The target was a GCN5-related N-acetyltransferase from Methanohalobium.

Target sequence: MDGFKILYRTGNVVYAVPESSNSIDKLKINVDVNGFNYFRNRFATPYRFFLKSSIDSGHIIVVAFSIPNVLVGFTRFEYTNQCCLLRSIEINSSYRQKGIGKTLLSAALQYLLGSCIVTKPDNERAQNFFKKLGFIRANHLSGFEKDFDKYLVLPSPKAVNLFGEVAKTYPRIVFPELIKLYEDLQFRLSRGKPVNSDSLDELKKLLDEYGSLLDKNNLARMNHLLSDIKKADNT

Starting minibinder: MKEAIRGLPPSDQEEVKAVFRKYIRSLEEEIEEYEEMSERGEDATDEELMADLLKIKRDFQRELRRLLREIRRR

Predicted structure:
Amino acid sequence: MDGFKILYRTGNVVYAVPESSNSIDKLKINVDVNGFNYFRNRFATPYRFFLKSSIDSGHIIVVAFSIPNVLVGFTRFEYTNQCCLLRSIEINSSYRQKGIGKTLLSAALQYLLGSCIVTKPDNERAQNFFKKLGFIRANHLSGFEKDFDKYLVLPSPKAVNLFGEVAKTYPRIVFPELIKLYEDLQFRLSRGKPVNSDSLDELKKLLDEYGSLLDKNNLARMNHLLSDIKKADNT
Amino acid sequence: MKEAIRGLPPSDQEEVKAVFRKYIRSLEEEIEEYEEMSERGEDATDEELMADLLKIKRDFQRELRRLLREIRRR
Repeated sequence: MDGFKILYRTGNVVYAVPESSNSIDKLKINVDVNGFNYFRNRFATPYRFFLKSSIDSGHIIVVAFSIPNVLVGFTRFEYTNQCCLLRSIEINSSYRQKGIGKTLLSAALQYLLGSCIVTKPDNERAQNFFKKLGFIRANHLSGFEKDFDKYLVLPSPKAVNLFGEVAKTYPRIVFPELIKLYEDLQFRLSRGKPVNSDSLDELKKLLDEYGSLLDKNNLARMNHLLSDIKKADNT
Repeated sequence: MKEAIRGLPPSDQEEVKAVFRKYIRSLEEEIEEYEEMSERGEDATDEELMADLLKIKRDFQRELRRLLREIRRR
């Protein structure tokens, strides 16, 4: 099918990457089928709008379609320099339990080649699905605490070695609240504005819990901020 | 998206990516809201949902342009 990079085919199902958002227009989205929990197939036109917008936003979409063009599943990844965040994986409910989800993810992993795959399942069913595919809890990698018990990593030599490095290299992806708090406090101090004591205490708490997972330069900068705030308070 | 942020400092790139993530989440939430309306038996149509999604897209484009102007002033 034009506009798709074919990754794999088994029986009547094709696994492919849309080459552009316009390729989504070639897919039939069947609104008469009980659909995904996320998109229930009742609104095919907005569903198409979402997939196209995801591609245009720089997300990687991998689709499964039944020949000739009926969408039966998709995955959505946010690709970074050194890892991929699996944002969505959905299979139309009429097509579930046929191995399509496993095959779709396997085809996507081959396309993403060598990437560290990290995901945070929303519920126990999704968590069990990823575990059956070989994902393990992130806290089974050395140095992580219980707050990482909701994250799953696909074990490969690169993925196992890189989860700690992903946290050090891309702290915004792994620790968005910590990074936001640090930057807010740094901005306020640089402008000579009062620092909220609750925010300062929260930064200290997060550094106590996760500081060992940060790279040395980021950790040093955050500790330096704490010292500078203490000095400003004493002045 | 890649070409719009190529060459920006990493922190600026992350701000732009956050605007894109906010946009995608807003679309997800709006579609889910209309599906819930339909389950409750309320009148919900593709045309009404599409109009709301287009508004979300216009708001995102405005926010993105504002952010890019602010980044150029840095």

Every structure and every effect on binding described here came from computation, not from an experiment.

I'd call p.Ser38Trp, in the binder's first helix, a predicted winner for binding the target. Serine had touched only the target's Phe43, whereas tryptophan lay against both Phe43 and Arg42, plausibly because its broad ring offered more surface to an aromatic neighbor and a long arginine side chain. Elsewhere, the binder's Met1 gained a backbone hydrogen bond with target Asp56, its Arg21 no longer sat near the like charge of target Arg87, and its Glu39 lost a salt bridge to target Arg40. This variant became the reference, the design on which further changes were built and judged.

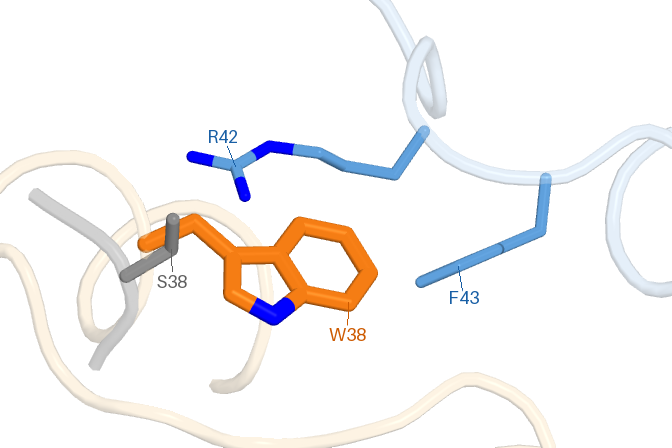
The p.Ser38Trp site with the old binder laid onto the new pose, showing the old side chain in gray, the new one in orange, and target Arg42 and Phe43 in blue. Dashes in these pictures mark polar contacts in a single prediction; only those that persist from model to model count as bonds in the text.

In the second helix, p.Asp46Gly appeared highly detrimental to predicted binding. The aspartate had rested against the target's Phe43, and the variant could not be placed reliably on the target. Glycine has no side chain to offer and tends to loosen helices, either of which may have mattered.

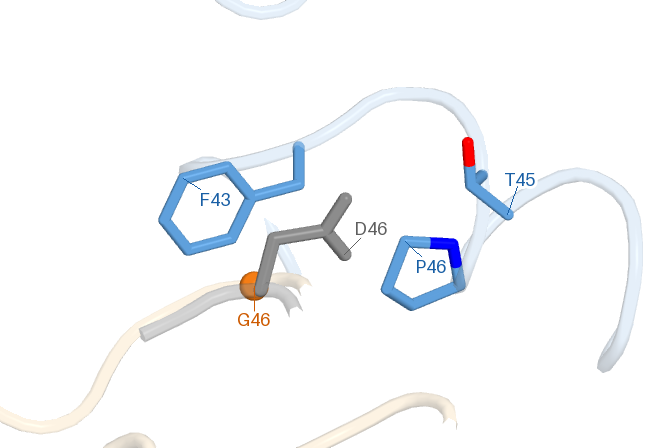
The p.Asp46Gly variant laid onto the reference pose, beside target Phe43, Thr45 and Pro46.

Once p.Ile24Gln was introduced, the design became a much weaker binder in the model. From the first helix, isoleucine had nestled among the target's Ser53, Ser54, Ser57 and His59, and glutamine yielded no dependable complex. Although those neighbors are polar, the site seemed to prefer a compact, nonpolar side chain.

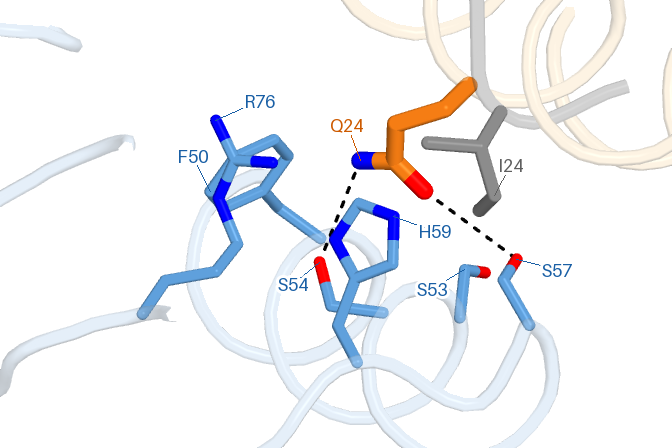
The p.Ile24Gln change among target Phe50, Ser53, Ser54, Ser57, His59 and Arg76.

I'd call p.Leu49Ile/p.Met50Trp a heavy loser for predicted binding. Both second-helix residues had touched the target's Pro46, with the methionine also reaching Thr45 and Phe49. The variant's position was uncertain. Altered branching or extra bulk could have spoiled the fit, but the two changes could not be judged separately.

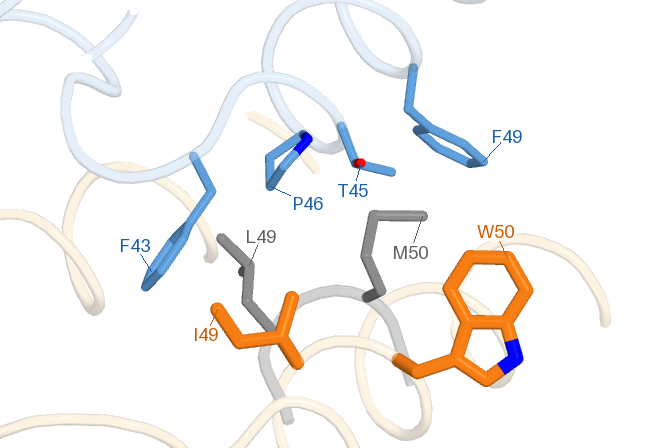
The p.Leu49Ile/p.Met50Trp variant overlaid on the reference pose, with target Phe43, Thr45, Pro46 and Phe49.

The change p.Phe20Pro appeared very damaging to computed binding. Phenylalanine had leaned on the target's Ser57, and no trustworthy arrangement emerged with proline. Because proline lacks the backbone hydrogen needed for helical hydrogen bonding, it probably disturbed the first helix as well as removing a contact.

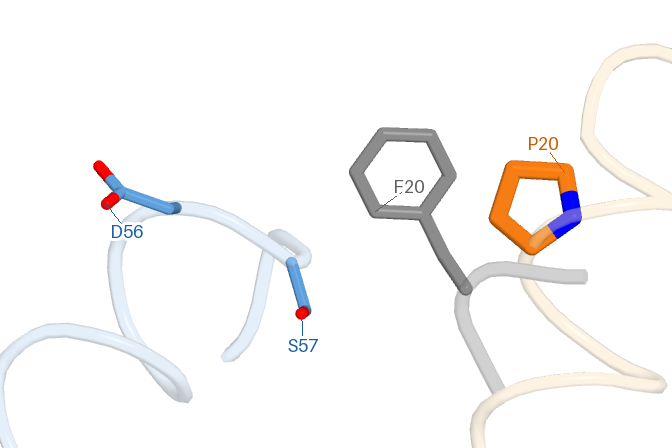
The p.Phe20Pro variant placed on the reference pose, near target Asp56 and Ser57.

With p.Ile31Tyr/p.Asp46Val, one change in each helix, the design became a far weaker predicted binder. In the reference, the binder's Ile31 met target Phe50 and its Asp46 met target Phe43. Valine is a modest helix former and tyrosine brings a large ring with a hydroxyl group, but without a reliable complex, neither could be singled out.

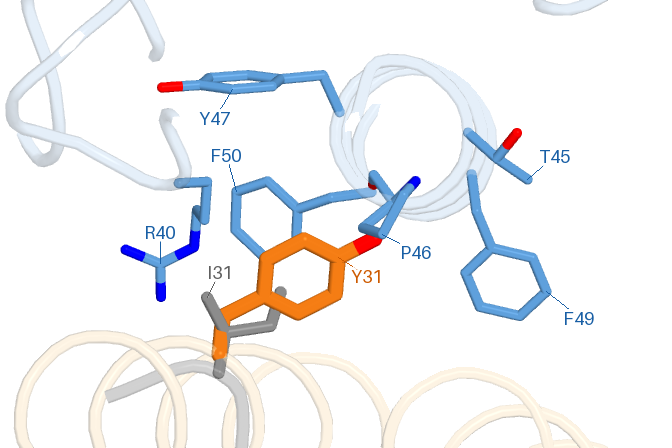
The p.Ile31Tyr change laid onto the reference pose, with target Arg40, Pro46, Tyr47, Phe49 and Phe50.

I'd rate p.Ile24Asn/p.Glu28Thr a loser by a wide margin in the predictions. The isoleucine had fitted against the target's serines and His59, while the glutamate had touched target Phe50 and formed a salt bridge with Arg76. The variant found no convincing placement. It gave up nonpolar packing and a complementary charge together, and either loss might have been enough.

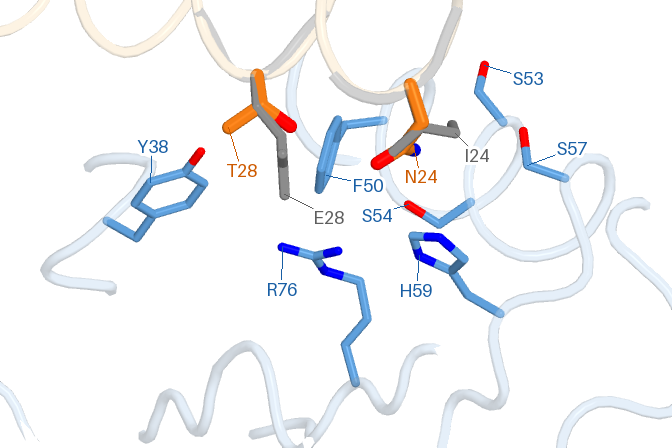
The p.Ile24Asn/p.Glu28Thr changes facing target Phe50, Ser53, Ser54, Ser57, His59 and Arg76.

The change p.Asp46Phe appeared strongly detrimental to modelled binding. Aspartate's partner, the target's Phe43, might seem a natural match for another ring, yet the binding arrangement became uncertain. With glycine also faring badly, and valine as part of a pair, a short polar side chain seemed preferred here, though the contacts did not reveal why.

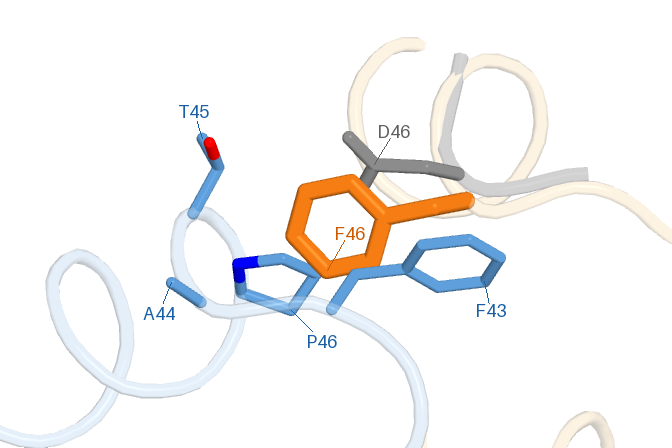
The p.Asp46Phe variant on the reference pose, alongside target Phe43, Ala44, Thr45 and Pro46.

Once p.Leu27Gln was introduced into the first helix, the design became a tighter predicted binder. Glutamine lay against the target's Phe49 and Phe50, just as leucine had, presumably using the nonpolar stretch of its side chain. The only new feature elsewhere put the binder's Arg25 near the similarly charged target Arg87, so the contacts did not explain the gain. This variant became the reference, with Trp38 retained.

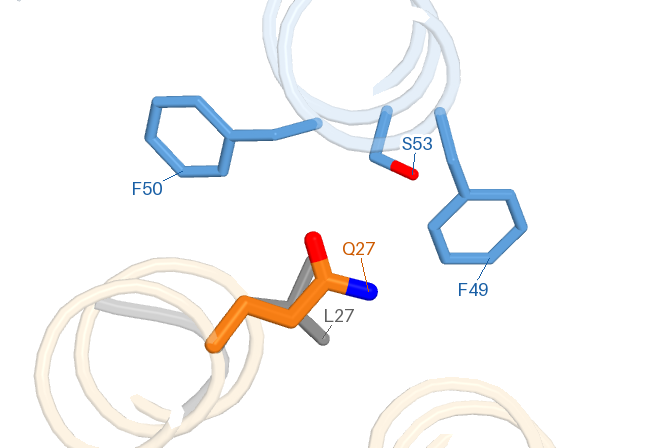
The p.Leu27Gln change next to target Phe49, Phe50 and Ser53.

I'd call p.Tyr23Lys a major loser for computed binding. This first-helix tyrosine had both pressed against the target's Ser53 and hydrogen-bonded to it. With lysine, the model could not settle on a complex, perhaps because a flexible, charged chain was a poor substitute for a rigid ring holding a hydroxyl in place.

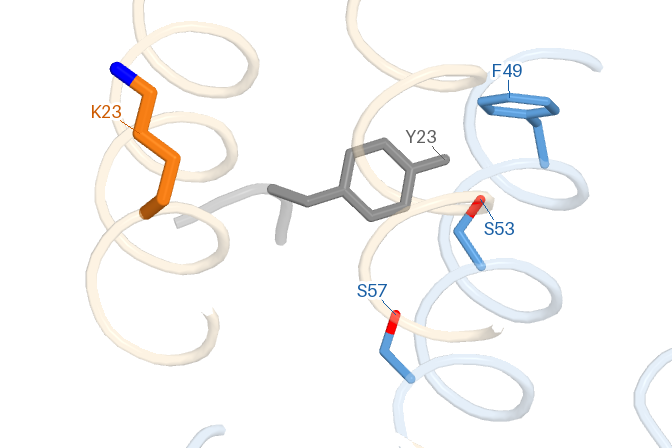
The p.Tyr23Lys variant superimposed on the reference pose, with target Phe49, Ser53 and Ser57.

The change p.Ile31Phe appeared severely detrimental to predicted binding. Isoleucine had contacted the target's Phe50, and although phenylalanine kept the position hydrophobic, the variant had no reliable placement. The different shape apparently did not suit this particular sequence, but there were no new contacts from which to read a cause.

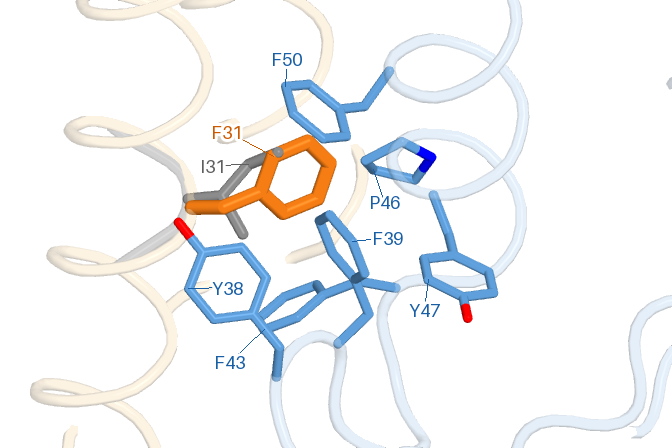
The p.Ile31Phe variant laid onto the reference pose, among target Tyr38, Phe39, Phe43, Pro46, Tyr47 and Phe50.

When p.Ile24Gln was tried again, now alongside the binder's Gln27, the design again became a much weaker binder in the model. Here isoleucine had touched the target's Phe50, Ser53, Ser57 and His59. Glutamine once more left the complex unresolved, strengthening the case for nonpolar packing at this spot.

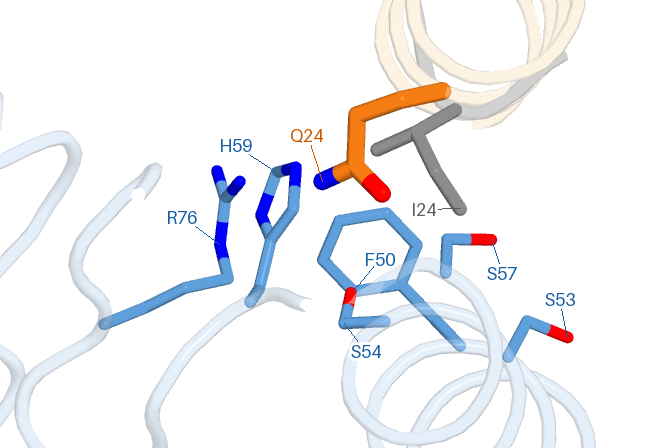
The p.Ile24Gln variant overlaid on the reference pose, with target Phe50, Ser53, Ser54, Ser57, His59 and Arg76.

I'd judge p.Ile24Trp a big loser for predicted binding. Tryptophan offered plenty of hydrophobic surface to the same target patch, from Phe50 to His59, but produced no credible complex. Taken with the glutamine and asparagine variants, this suggested that isoleucine's size and shape mattered along with its greasiness.

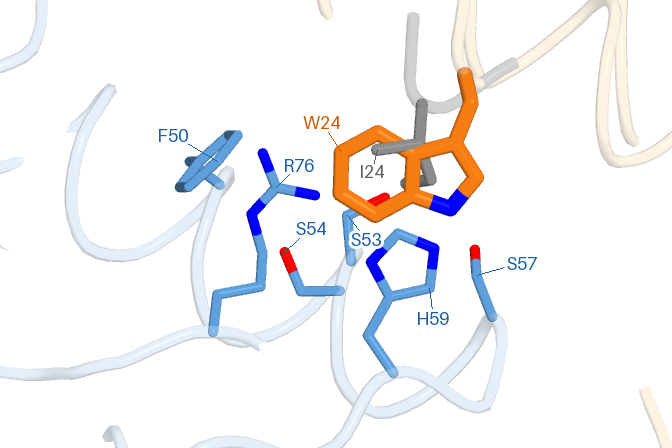
The p.Ile24Trp change beside target Phe50, Ser53, Ser54, Ser57, His59 and Arg76.

The pair p.Leu49Phe/p.Leu53Ala appeared very harmful to computed binding. Both second-helix leucines had covered the target's Pro46, and the binder's Leu53 also met target Phe49. The variant could not be positioned with confidence. Enlarging one side chain while shrinking its neighbor may have broken up a well-matched surface, though either change could have been responsible.

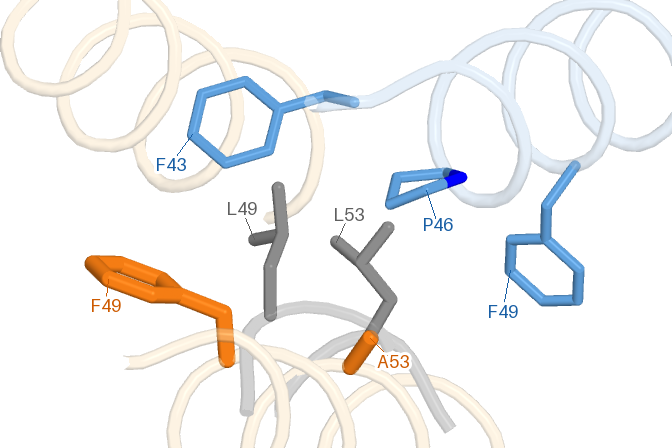
The p.Leu49Phe/p.Leu53Ala variant on the reference pose, facing target Phe43, Pro46 and Phe49.

Once p.Ile31Phe/p.Glu35His was introduced into the first helix, the design became a tighter binder by prediction. Where isoleucine had reached only the target's Phe50, phenylalanine met Phe39, Pro46 and Phe50. Glutamate had merely grazed the target's Asn37, Tyr38 and Arg40, whereas histidine settled against Arg40. The binder's Gln27 also gained a hydrogen bond to target Ser53, while its Ile24 lost touch with target Phe50.

Since p.Ile31Phe alone had done so poorly on the same reference, the histidine made the difference in that setting, perhaps by letting the ring one helical turn away seat itself. Histidine was not tested alone. Both changes were carried into the new reference.

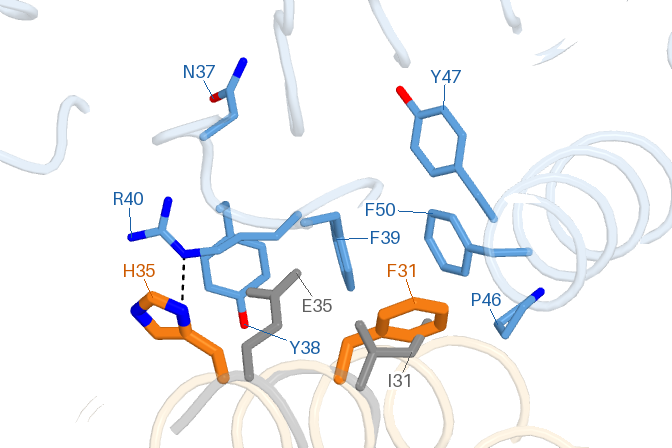
The p.Ile31Phe/p.Glu35His changes with target Asn37, Tyr38, Phe39, Arg40, Pro46, Tyr47 and Phe50.

I'd call p.Glu28Trp/p.Leu53Gly a decisive loser for modelled binding. By now the binder's Glu28 formed salt bridges with target Arg76 and Arg87 and touched Phe50, while its Leu53 sat against target Pro46 and Phe49. No dependable complex remained. Lost charge pairing, lost packing and a floppier second helix were all plausible causes.

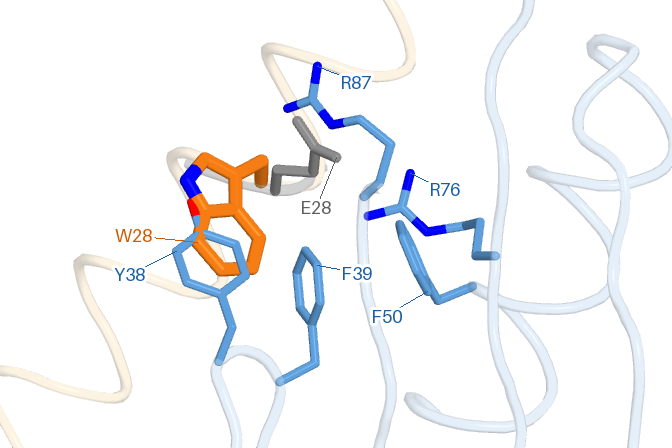
The p.Glu28Trp change laid onto the reference pose, near target Tyr38, Phe39, Phe50, Arg76 and Arg87.

The change p.Glu39Lys appeared inconsequential for predicted binding. In the reference, this first-helix glutamate was again forming a salt bridge with the target's Arg40, while lysine made no consistent contact. That even a charge reversal was tolerated suggested the bridge contributed little. The change was not kept.

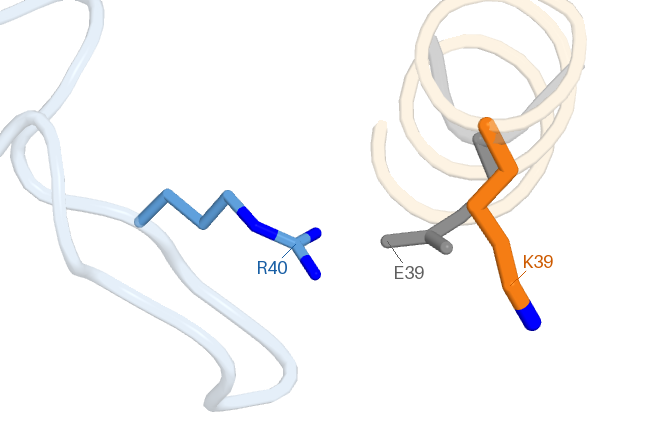
The p.Glu39Lys change beside target Arg40.

The best design overall carried p.Leu27Gln/p.Ile31Phe/p.Glu35His/p.Ser38Trp. It was predicted to bind far better than the starting minibinder, and its interface was modelled with confidence.

Final sequence: MKEAIRGLPPSDQEEVKAVFRKYIRSQEEEFEEYHEMWERGEDATDEELMADLLKIKRDFQRELRRLLREIRRR

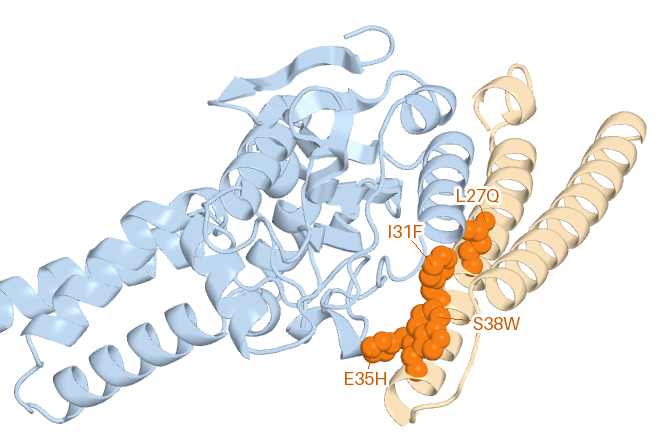
The whole final complex, with the target in pale blue, the binder in pale orange and the side chains that differ from the start as orange spheres.

The predictions favored a binder whose two helices covered the target's hydrophobic patch of Phe39, Phe43, Pro46, Phe49 and Phe50. On the binder's first helix, that meant a large aromatic at position 38, against target Arg42 and Phe43, and phenylalanine at 31 provided that histidine accompanied it at 35. Glutamine suited position 27, where it could both touch the target's rings and hydrogen-bond to Ser53. The models also favored keeping the binder's Phe20, its hydrogen-bonding Tyr23 and its compact Ile24 against the target's serines. An acidic residue at 28 looked well matched to target Arg76 and Arg87, although it was only ever replaced in paired changes, whereas the charge at 39 seemed dispensable.

On the second helix, the predictions favored retaining Asp46 and the nonpolar Leu49, Met50 and Leu53 around the target's Pro46, with the evidence for those three also coming from pairs. The changes to avoid were polar or oversized side chains at binder position 24, lysine at 23, phenylalanine at 46, a ring at 31 without its histidine partner, and proline or glycine in place of helical contact residues.